# Nanobody edits against a plant glutaminyl-peptide cyclotransferase

The nanobody covers a surface of helices and neighbouring loops on glutaminyl-peptide cyclotransferase from a flowering plant (Mesangiospermae), where charged side chains lie beside small hydrophobic patches. All structures and binding outcomes here are computed predictions, not experimental measurements.

Target: MQFEKFTHQMKDGWGLATDENVLFGSDGTSTLYLINHQNFKVIGKHIVTYNGREVNNLNELEYINGEVWANVWQTDCIARISPKDGTLLGWVLLQNLRENLVRAGNNGIDVLNGIAWDCAKKRIFVTGKHWPKLYEIKLHQVNQTVKSGVIEQLCLRELAIFTKS

Starting nanobody: QVQLVETGGGLVQPGGSLRLSCTASGFFFEYFSMHWVRQAPGKGLEWLSSISSFEGATSYADSVKGRFTISRDNAKNTLYLQMNSLQPDDTAVYFCARLFIIGGRIQSGYWGQGTQVTVSS

Here is the predicted structure of the unmutated complex.
């Protein structure tokens, strides 16, 4: 098999997704990169914020139904982001998934990470690093209502950021 | 500002019981799993028990299983540890903690000041 190599303009290479016209990239910062899929130049950047705070640690990406969904590294949160302007459209909170796996004896599992979309059947799957299971989640379950301030505490942690290498 | 304040420690005879309380403030308590950890004199930290967010599913270290019971009252922002059949080697400072544990290691945590439990005749 042959391969081609291209140099990217991000600070690091964490996540990629596509809407078939644009590549979306993340580098562990709060920046969602829009990348030309033919010449691989950055053609746009969005600093993703929520209530005036940057959403750092954008990790694995998936393009779902016109939105970019991003794991927020070292949280149990997925950010739903508008690719048009980087607006936060909503959140998916999945702390019960990892907690349930640990309680079932899976003590070595790592972060929530990995999102897959089956466009044909409208099915969303999530998993995590070293997880023995993947989960299907339903679109109506992603419209959770939470108390003001909860997102900041669950998804916008103030602790040290670890760089994925 | 996250605060965790433990109370209920003290001196107890072998075979006795104590109930520890931990009052939480500065965060939405019900959304976080909570933990009890102890440190015996001259020793490292020993994880004892956890209770999950909301539903309160529990887990215990083998050393305390069957003797200790973790519980939470989300309306009062309070975590509890009921300790029965206490023995001298349960003597330690007991900490309430909000931990985020990945790959068997603490990635982040908030700790109380601890409460002393002493088991002796």
């Amino acid at each position: 098999m042959q391969f081609e190599k291209f140099t990217h303009q991000m600070k690091d290479g964490w996540g990629l997704a596509t809407d078939e016209n644009v590549l979306f990239g993340s580098d562990g910062t709060s920046t969602l990169y829009l990348i030309n899929h033919q010449n691989f130049k950055v053609i746009g950047k969005h600093i993703v914020t929520y209530n005036g705070r940057e959403v750092n640690n954008l990790n694995e990406l998936e393009y779902i139904n016109g939105e970019v969904w991003a794991n927020v590294w070292q949280t149990d949160c997925i950010a739903r982001i508008s690719p048009k302007d980087g607006t936060l459209l909503g959140w998916v909170l999945l702390q019960n998934l990892r907690e349930n796996l640990v309680r079932a004896g899976n003590n070595g599992i790592d972060v929530l990470n990995g999102i897959a979309w089956d466009c044909a059947k409208k099915r969303i799957f999530v998993t995590g690093k070293h997880w023995p299971k993947l989960y299907e989640i339903k679109l109506h379950q992603v419209n959770q209502t939470v108390k003001s301030g909860v997102i900041e505490q669950l998804c916008l942690r103030e602790l040290a950021i670890f760089t994925k290498s | 500002q996250v605060q965790l304040v433990e109370t209920g420690g003290g001196l107890v005879q072998p075979g006795g019981s104590l109930r520890l309380s931990c009052t939480a403030s500065g965060f939405f308590f019900e959304y976080f799993s909570m933990h009890w950890v102890r440190q015996a004199p001259g020793k490292g930290l020993e994880w004892l028990s956890s209770i999950s967010s909301f539903e309160g599913a529990t887990s215990y270290a083998d050393s305390v299983k069957g003797r200790f019971t973790i519980s939470r009252d989300n309306a009062k922002n309070t975590l509890y540890l009921q300790m029965n059949s206490l023995q001298p080697d349960d003597t330690a400072v007991y900490f309430c903690a909000r931990l985020f544990i990945i790959g068997g290691r603490i990635q982040s945590g908030y700790w109380g000041q601890g409460t002393q439990v002493t088991v002796s005749s």

Numbering is sequential along each chain, with no antibody scheme applied. Each candidate is compared with the working design, the best so far.

## Thr58→Ala, Gly103→Leu and Ser108→Asn

Binder Thr58 grazes target Arg103, Gly103 pairs its backbone with target Ile109, and Ser108 hydrogen-bonds to target Arg157. The candidate scores above the start and becomes the working design.

Leu103 keeps the backbone bond and adds packing on target Asp110, while binder Tyr31 gains a backbone bond to target Gln95. Ala58 remains peripheral, and Asn108 gives up the arginine bond, only brushing target Glu158. The added packing may help, but no edit is isolated.

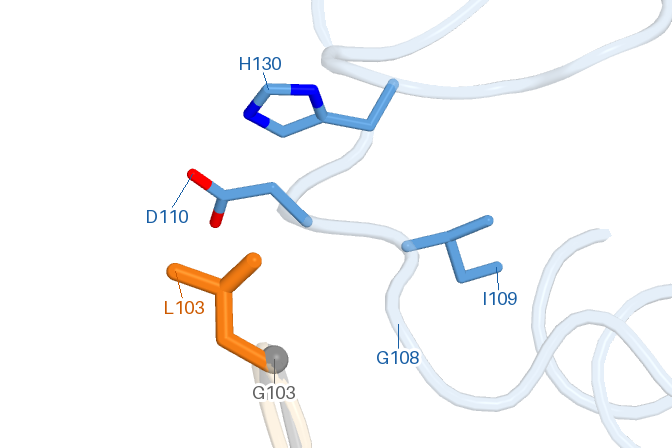
Gly103→Leu near target Ile109 and Asp110, with the old residue gray, the new orange and the target's residues blue. Dashes in these pictures mark polar contacts in a single prediction; the text follows the consensus of the predictions, so the two can differ.

## Phe32→Tyr

In CDR1, Phe32 rests against target Gln153 and Leu154. Tyrosine scores below the working design. It keeps both contacts and adds a hydrogen bond to Gln153, so the contacts do not explain the decline.

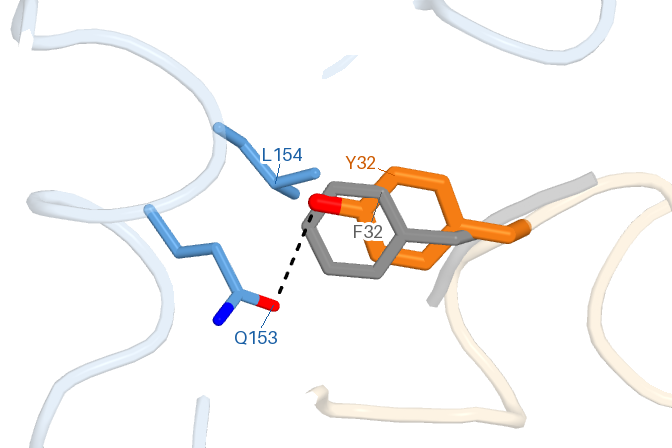
Phe32→Tyr beside target Gln153 and Leu154.

## Arg98→Ser, Phe100→Trp and Asn108→Asp

Binder Arg98 has no lasting target contact, Phe100 lies against target Gln74, Thr75 and Arg98, and Asn108 brushes target Glu158. This candidate scores about level and is not kept.

Trp100 also reaches target Asp76 and Arg157, and Asp108 forms a salt bridge with that arginine. However, binder Tyr31, Phe32 and Ile102 lose contacts, which may offset these gains.

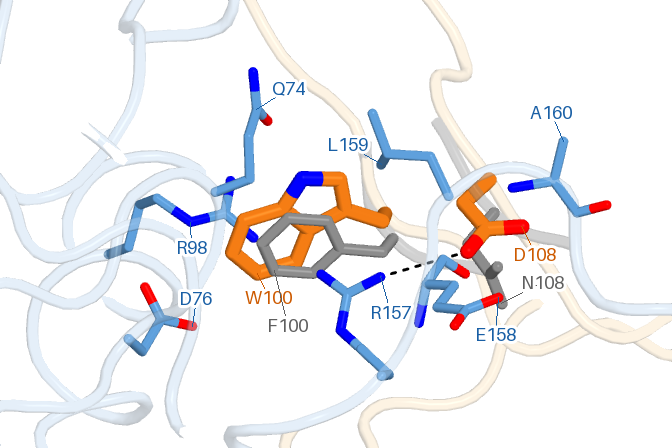
Phe100→Trp and Asn108→Asp with target Gln74, Asp76, Arg98 and Arg157.

## Ala57→Gly and Leu99→Gly

Binder Ala57 leans on target Arg103, while Leu99 makes no persistent target contact. Together the glycines score above the working design and are carried forward.

Gly57 only skims Arg103, and Gly99 stays unengaged. Elsewhere, hydrogen bonds form from binder Ser52 to target Arg103, Ser53 to target Gln95, and Tyr31 to the target Lys147 backbone, although some packing is lost. Removing side chains may let the loops settle differently.

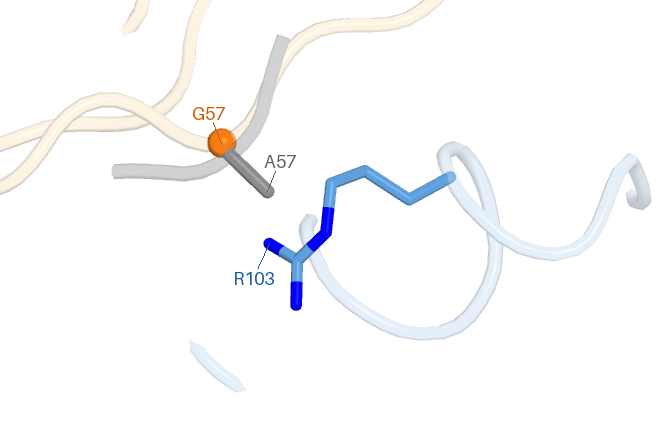
Ala57→Gly beside target Arg103.

## Ala58→Gln and Ile102→Asp

Binder Ala58 lightly touches target Arg103, and Ile102 sits against target Arg98 and Asp110. The pair scores below the working design.

Gln58 stays marginal, whereas Asp102 places a negative charge beside target Asp110. Repulsion is a likely cause, though the edits are not separated and binder Tyr31 and Ser52 also lose hydrogen bonds.

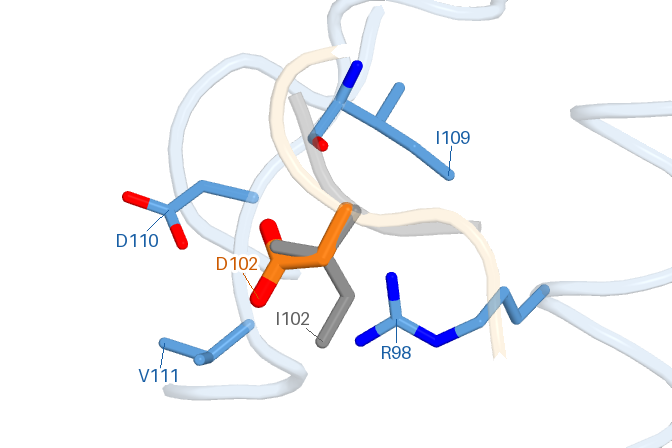
Ile102→Asp with target Arg98, Asp110 and Val111.

## Ile101→Leu, Ile102→Leu and Leu103→Gly

Binder Ile101 bonds through its backbone to target Arg98 and touches target Val102 and Asn107. Ile102 contacts target Arg98 and Asp110, and Leu103 engages target Ile109 and Asp110. The result scores below the working design.

Leu101 retains only the backbone bond, Leu102 only the Asp110 contact, and Gly103 disengages. Glycine bonds to Ile109 in the starting design, so the loss probably reflects the changed shape of the whole segment.

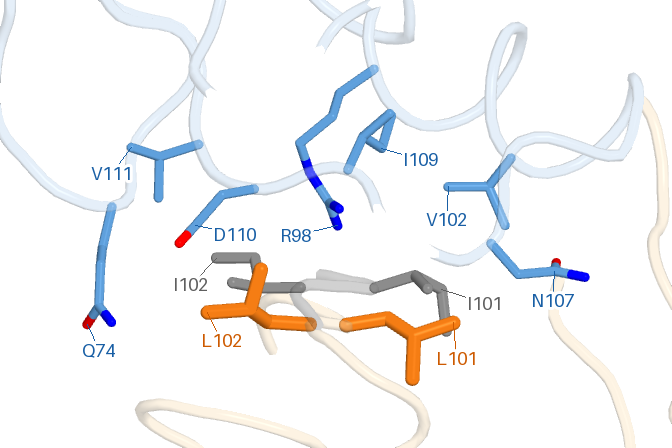
Ile101→Leu and Ile102→Leu among target Arg98, Val102, Asn107 and Asp110.

## Ser52→Gly

In CDR2, Ser52 touches target Glu99 and hydrogen-bonds to target Arg103. Glycine scores about the same, and serine stays. The Arg103 bond disappears and Glu99 is scarcely touched, suggesting that these contacts contribute little net benefit.

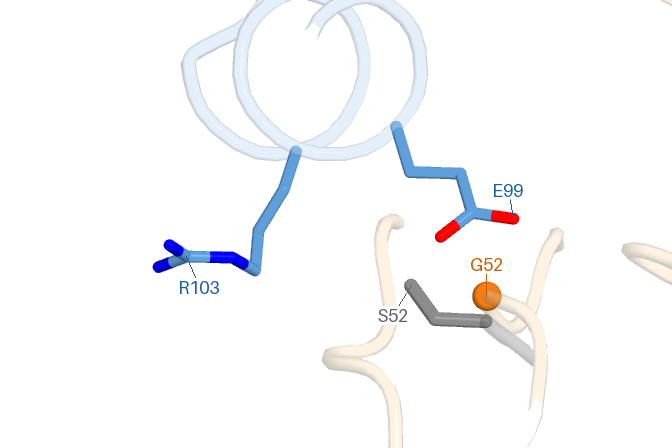
Ser52→Gly near target Glu99 and Arg103.

## Ser52→Arg and Arg98→His

Binder Ser52 meets target Glu99 and Arg103, while binder Arg98 lacks a stable target partner. These edits score below the working design.

Arg52 forms a salt bridge with target Glu99 and a hydrogen bond to target Asn100, but also approaches the positive Arg103. Repulsion or crowding may outweigh the new bonds. His98 remains unengaged, though it could affect the loop indirectly.

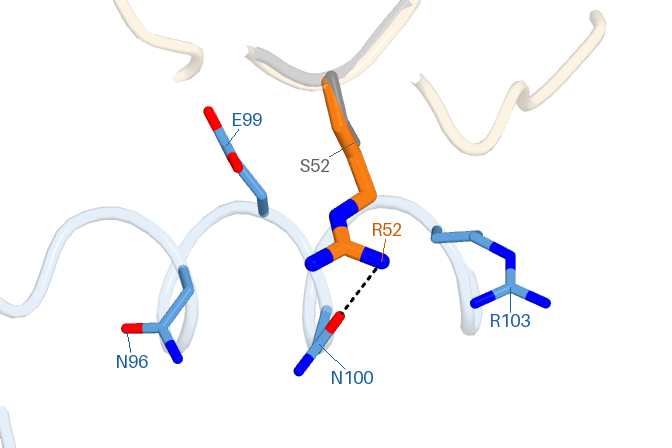
Ser52→Arg with target Glu99, Asn100 and Arg103.

## Phe100→Leu

In the working design, Phe100 of CDR3 rests on target Arg98. Leucine scores above it and is adopted.

Leu100 packs against target Thr75, Asp76 and Arg98, and binder framework residue Trp47 now meets target Asn107. The smaller, branched side chain probably fits this site better, despite lost contacts at binder Tyr31 and Ile102.

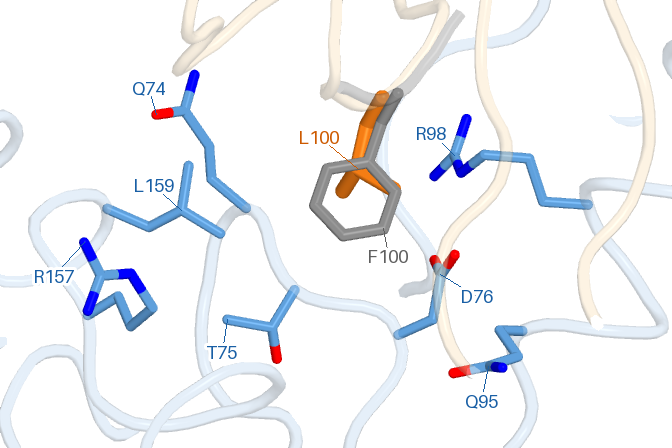
Phe100→Leu among target Thr75, Asp76 and Arg98.

## Phe32→Tyr alongside Leu100

Binder Phe32 still lies against target Gln153 and Leu154. The tyrosine candidate again scores below the working design.

Tyr32 touches Leu154 and bonds to the Gln153 backbone, while binder Trp47 loses its contact. In both backgrounds, the new hydrogen bond may fail to repay the cost of stripping water from the hydroxyl.

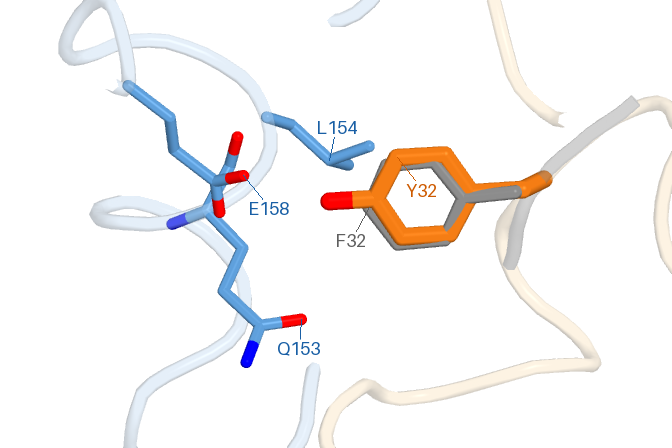
Phe32→Tyr with target Gln153, Leu154 and Glu158.

## Phe27→His

Binder Phe27 makes only glancing contact with target Gln153. With histidine, the candidate scores below the working design.

His27 is equally peripheral, but binder Phe28 loses its backbone bond to Gln153, and Tyr31 and Ser53 lose contacts as bonds form elsewhere. Phenylalanine may support the shape of CDR1.

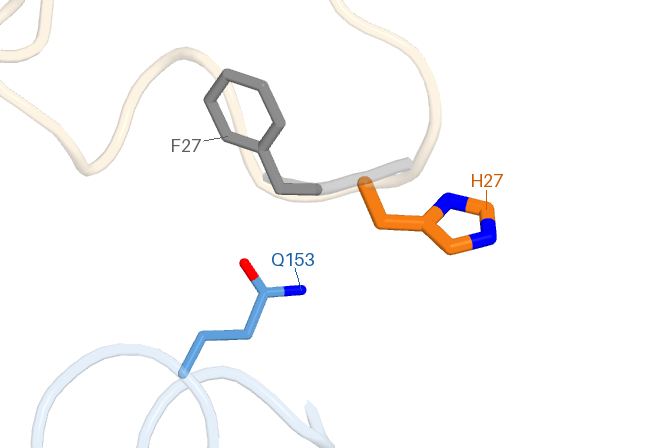
Phe27→His beside target Gln153.

## Phe27→Leu, Ile101→Gln and Ile102→His

Binder Phe27 grazes target Gln153, Ile101 covers target Val102 and Asn107, and Ile102 covers target Asp110 and Val111. This combination scores far below the working design.

Gln101 loses Asn107, and His102 bonds to Asp110 but loses Val111. Binder Leu100 and Leu103 also shed contacts. Polar replacements plausibly unsettle this hydrophobic stretch, although Leu27 may share responsibility.

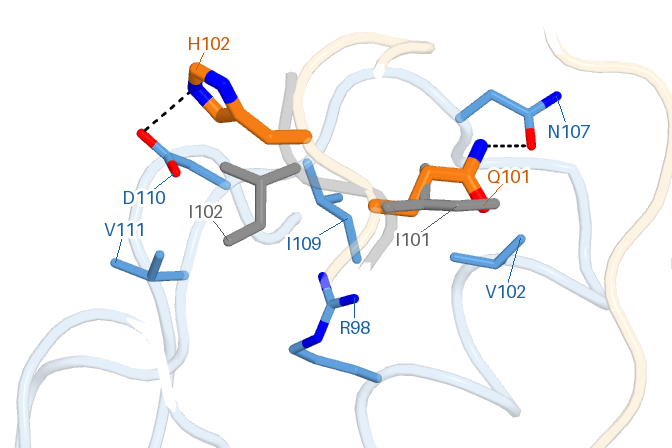
Ile101→Gln and Ile102→His with target Val102, Asn107, Asp110 and Val111.

## Leu103→Trp

Binder Leu103 pairs backbones with target Ile109 and rests on target Asp110. Tryptophan scores below the working design. It preserves both interactions, hydrogen-bonds to Asp110 and reaches target His130, so its contacts leave the drop unexplained.

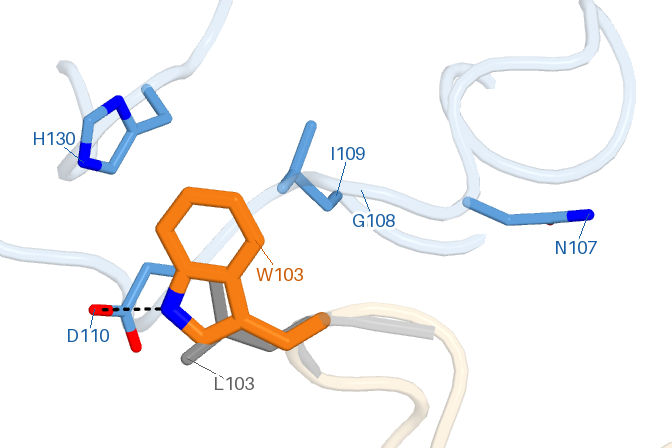
Leu103→Trp near target Ile109, Asp110 and His130.

## Ser53→Tyr

Binder Ser53 hydrogen-bonds to target Gln95 and Glu99. The edit scores below the working design.

Tyr53 replaces those bonds with packing, and binder Ser52 loses its bond to target Arg103. The bulky ring probably cannot place its hydroxyl where serine does.

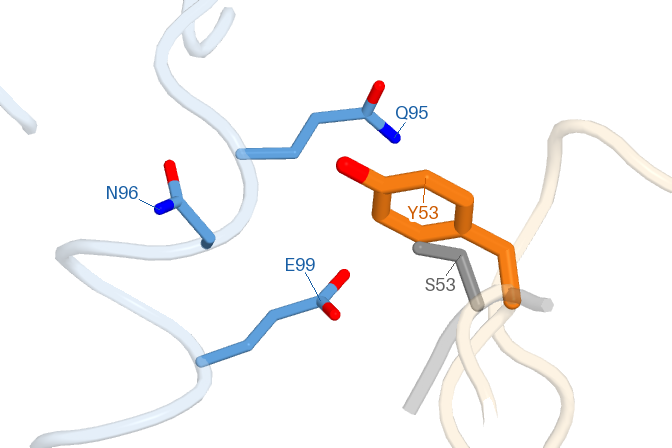
Ser53→Tyr with target Gln95, Asn96 and Glu99.

## Ser52→Gly and Glu55→Asp

Binder Ser52 contacts target Glu99 and Arg103, whereas Glu55 has no regular target partner. The candidate scores roughly level, and neither edit is kept. Gly52 just brushes Glu99 and Asp55 stays free, again suggesting that the serine side chain is dispensable.

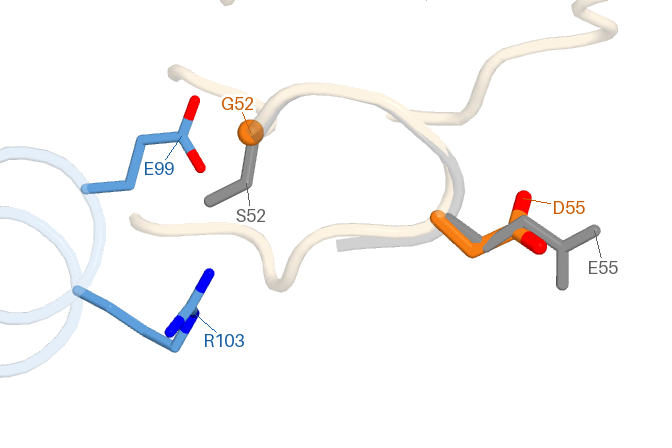
Ser52→Gly and Glu55→Asp with target Glu99 and Arg103.

## Thr58→Ala, Gly103→Leu, Ser108→Asn, Ala57→Gly, Leu99→Gly and Phe100→Leu together

The best design carries these edits, scores far above the start and has a confidently predicted interface.

Final nanobody: QVQLVETGGGLVQPGGSLRLSCTASGFFFEYFSMHWVRQAPGKGLEWLSSISSFEGGASYADSVKGRFTISRDNAKNTLYLQMNSLQPDDTAVYFCARGLIILGRIQNGYWGQGTQVTVSS

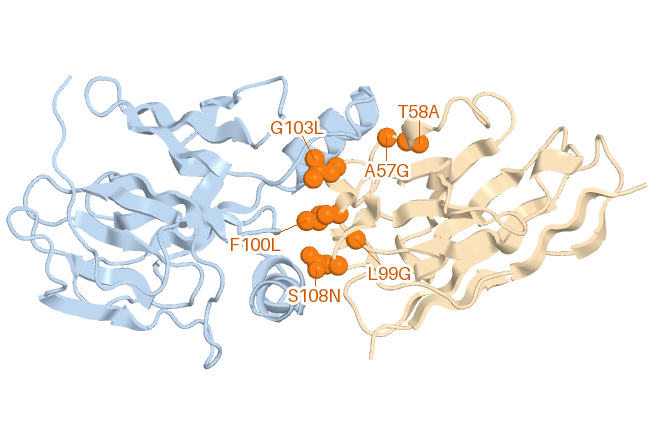
The final complex, with the target pale blue, the binder pale orange and side chains that differ from the start as orange spheres.

The predictions favor a CDR3 with medium-sized aliphatic side chains at binder positions 100 to 103. Leu100 fits against target Thr75, Asp76 and Arg98, while Ile101, Ile102 and Leu103 cover target Val102, Asn107, Asp110 and Val111. Backbone bonds to target Arg98, Asn107 and Ile109 secure the loop.

In CDR1, they favor aromatic Phe28, Tyr31 and Phe32 along target Val146 to Leu154, with binder Glu30 opposite target Lys147 and binder Phe27 retained. CDR2 is best served by small, polar Ser53 facing target Gln95 and Glu99, and glycines at binder positions 57 and 99 are favored as a pair.

The predictions disfavor tyrosine at binder 32 or 53, tryptophan at 103, and combinations that make 101 and 102 polar or bring like charges near target Asp110 or Arg103. Extra contacts alone do not ensure better predicted binding.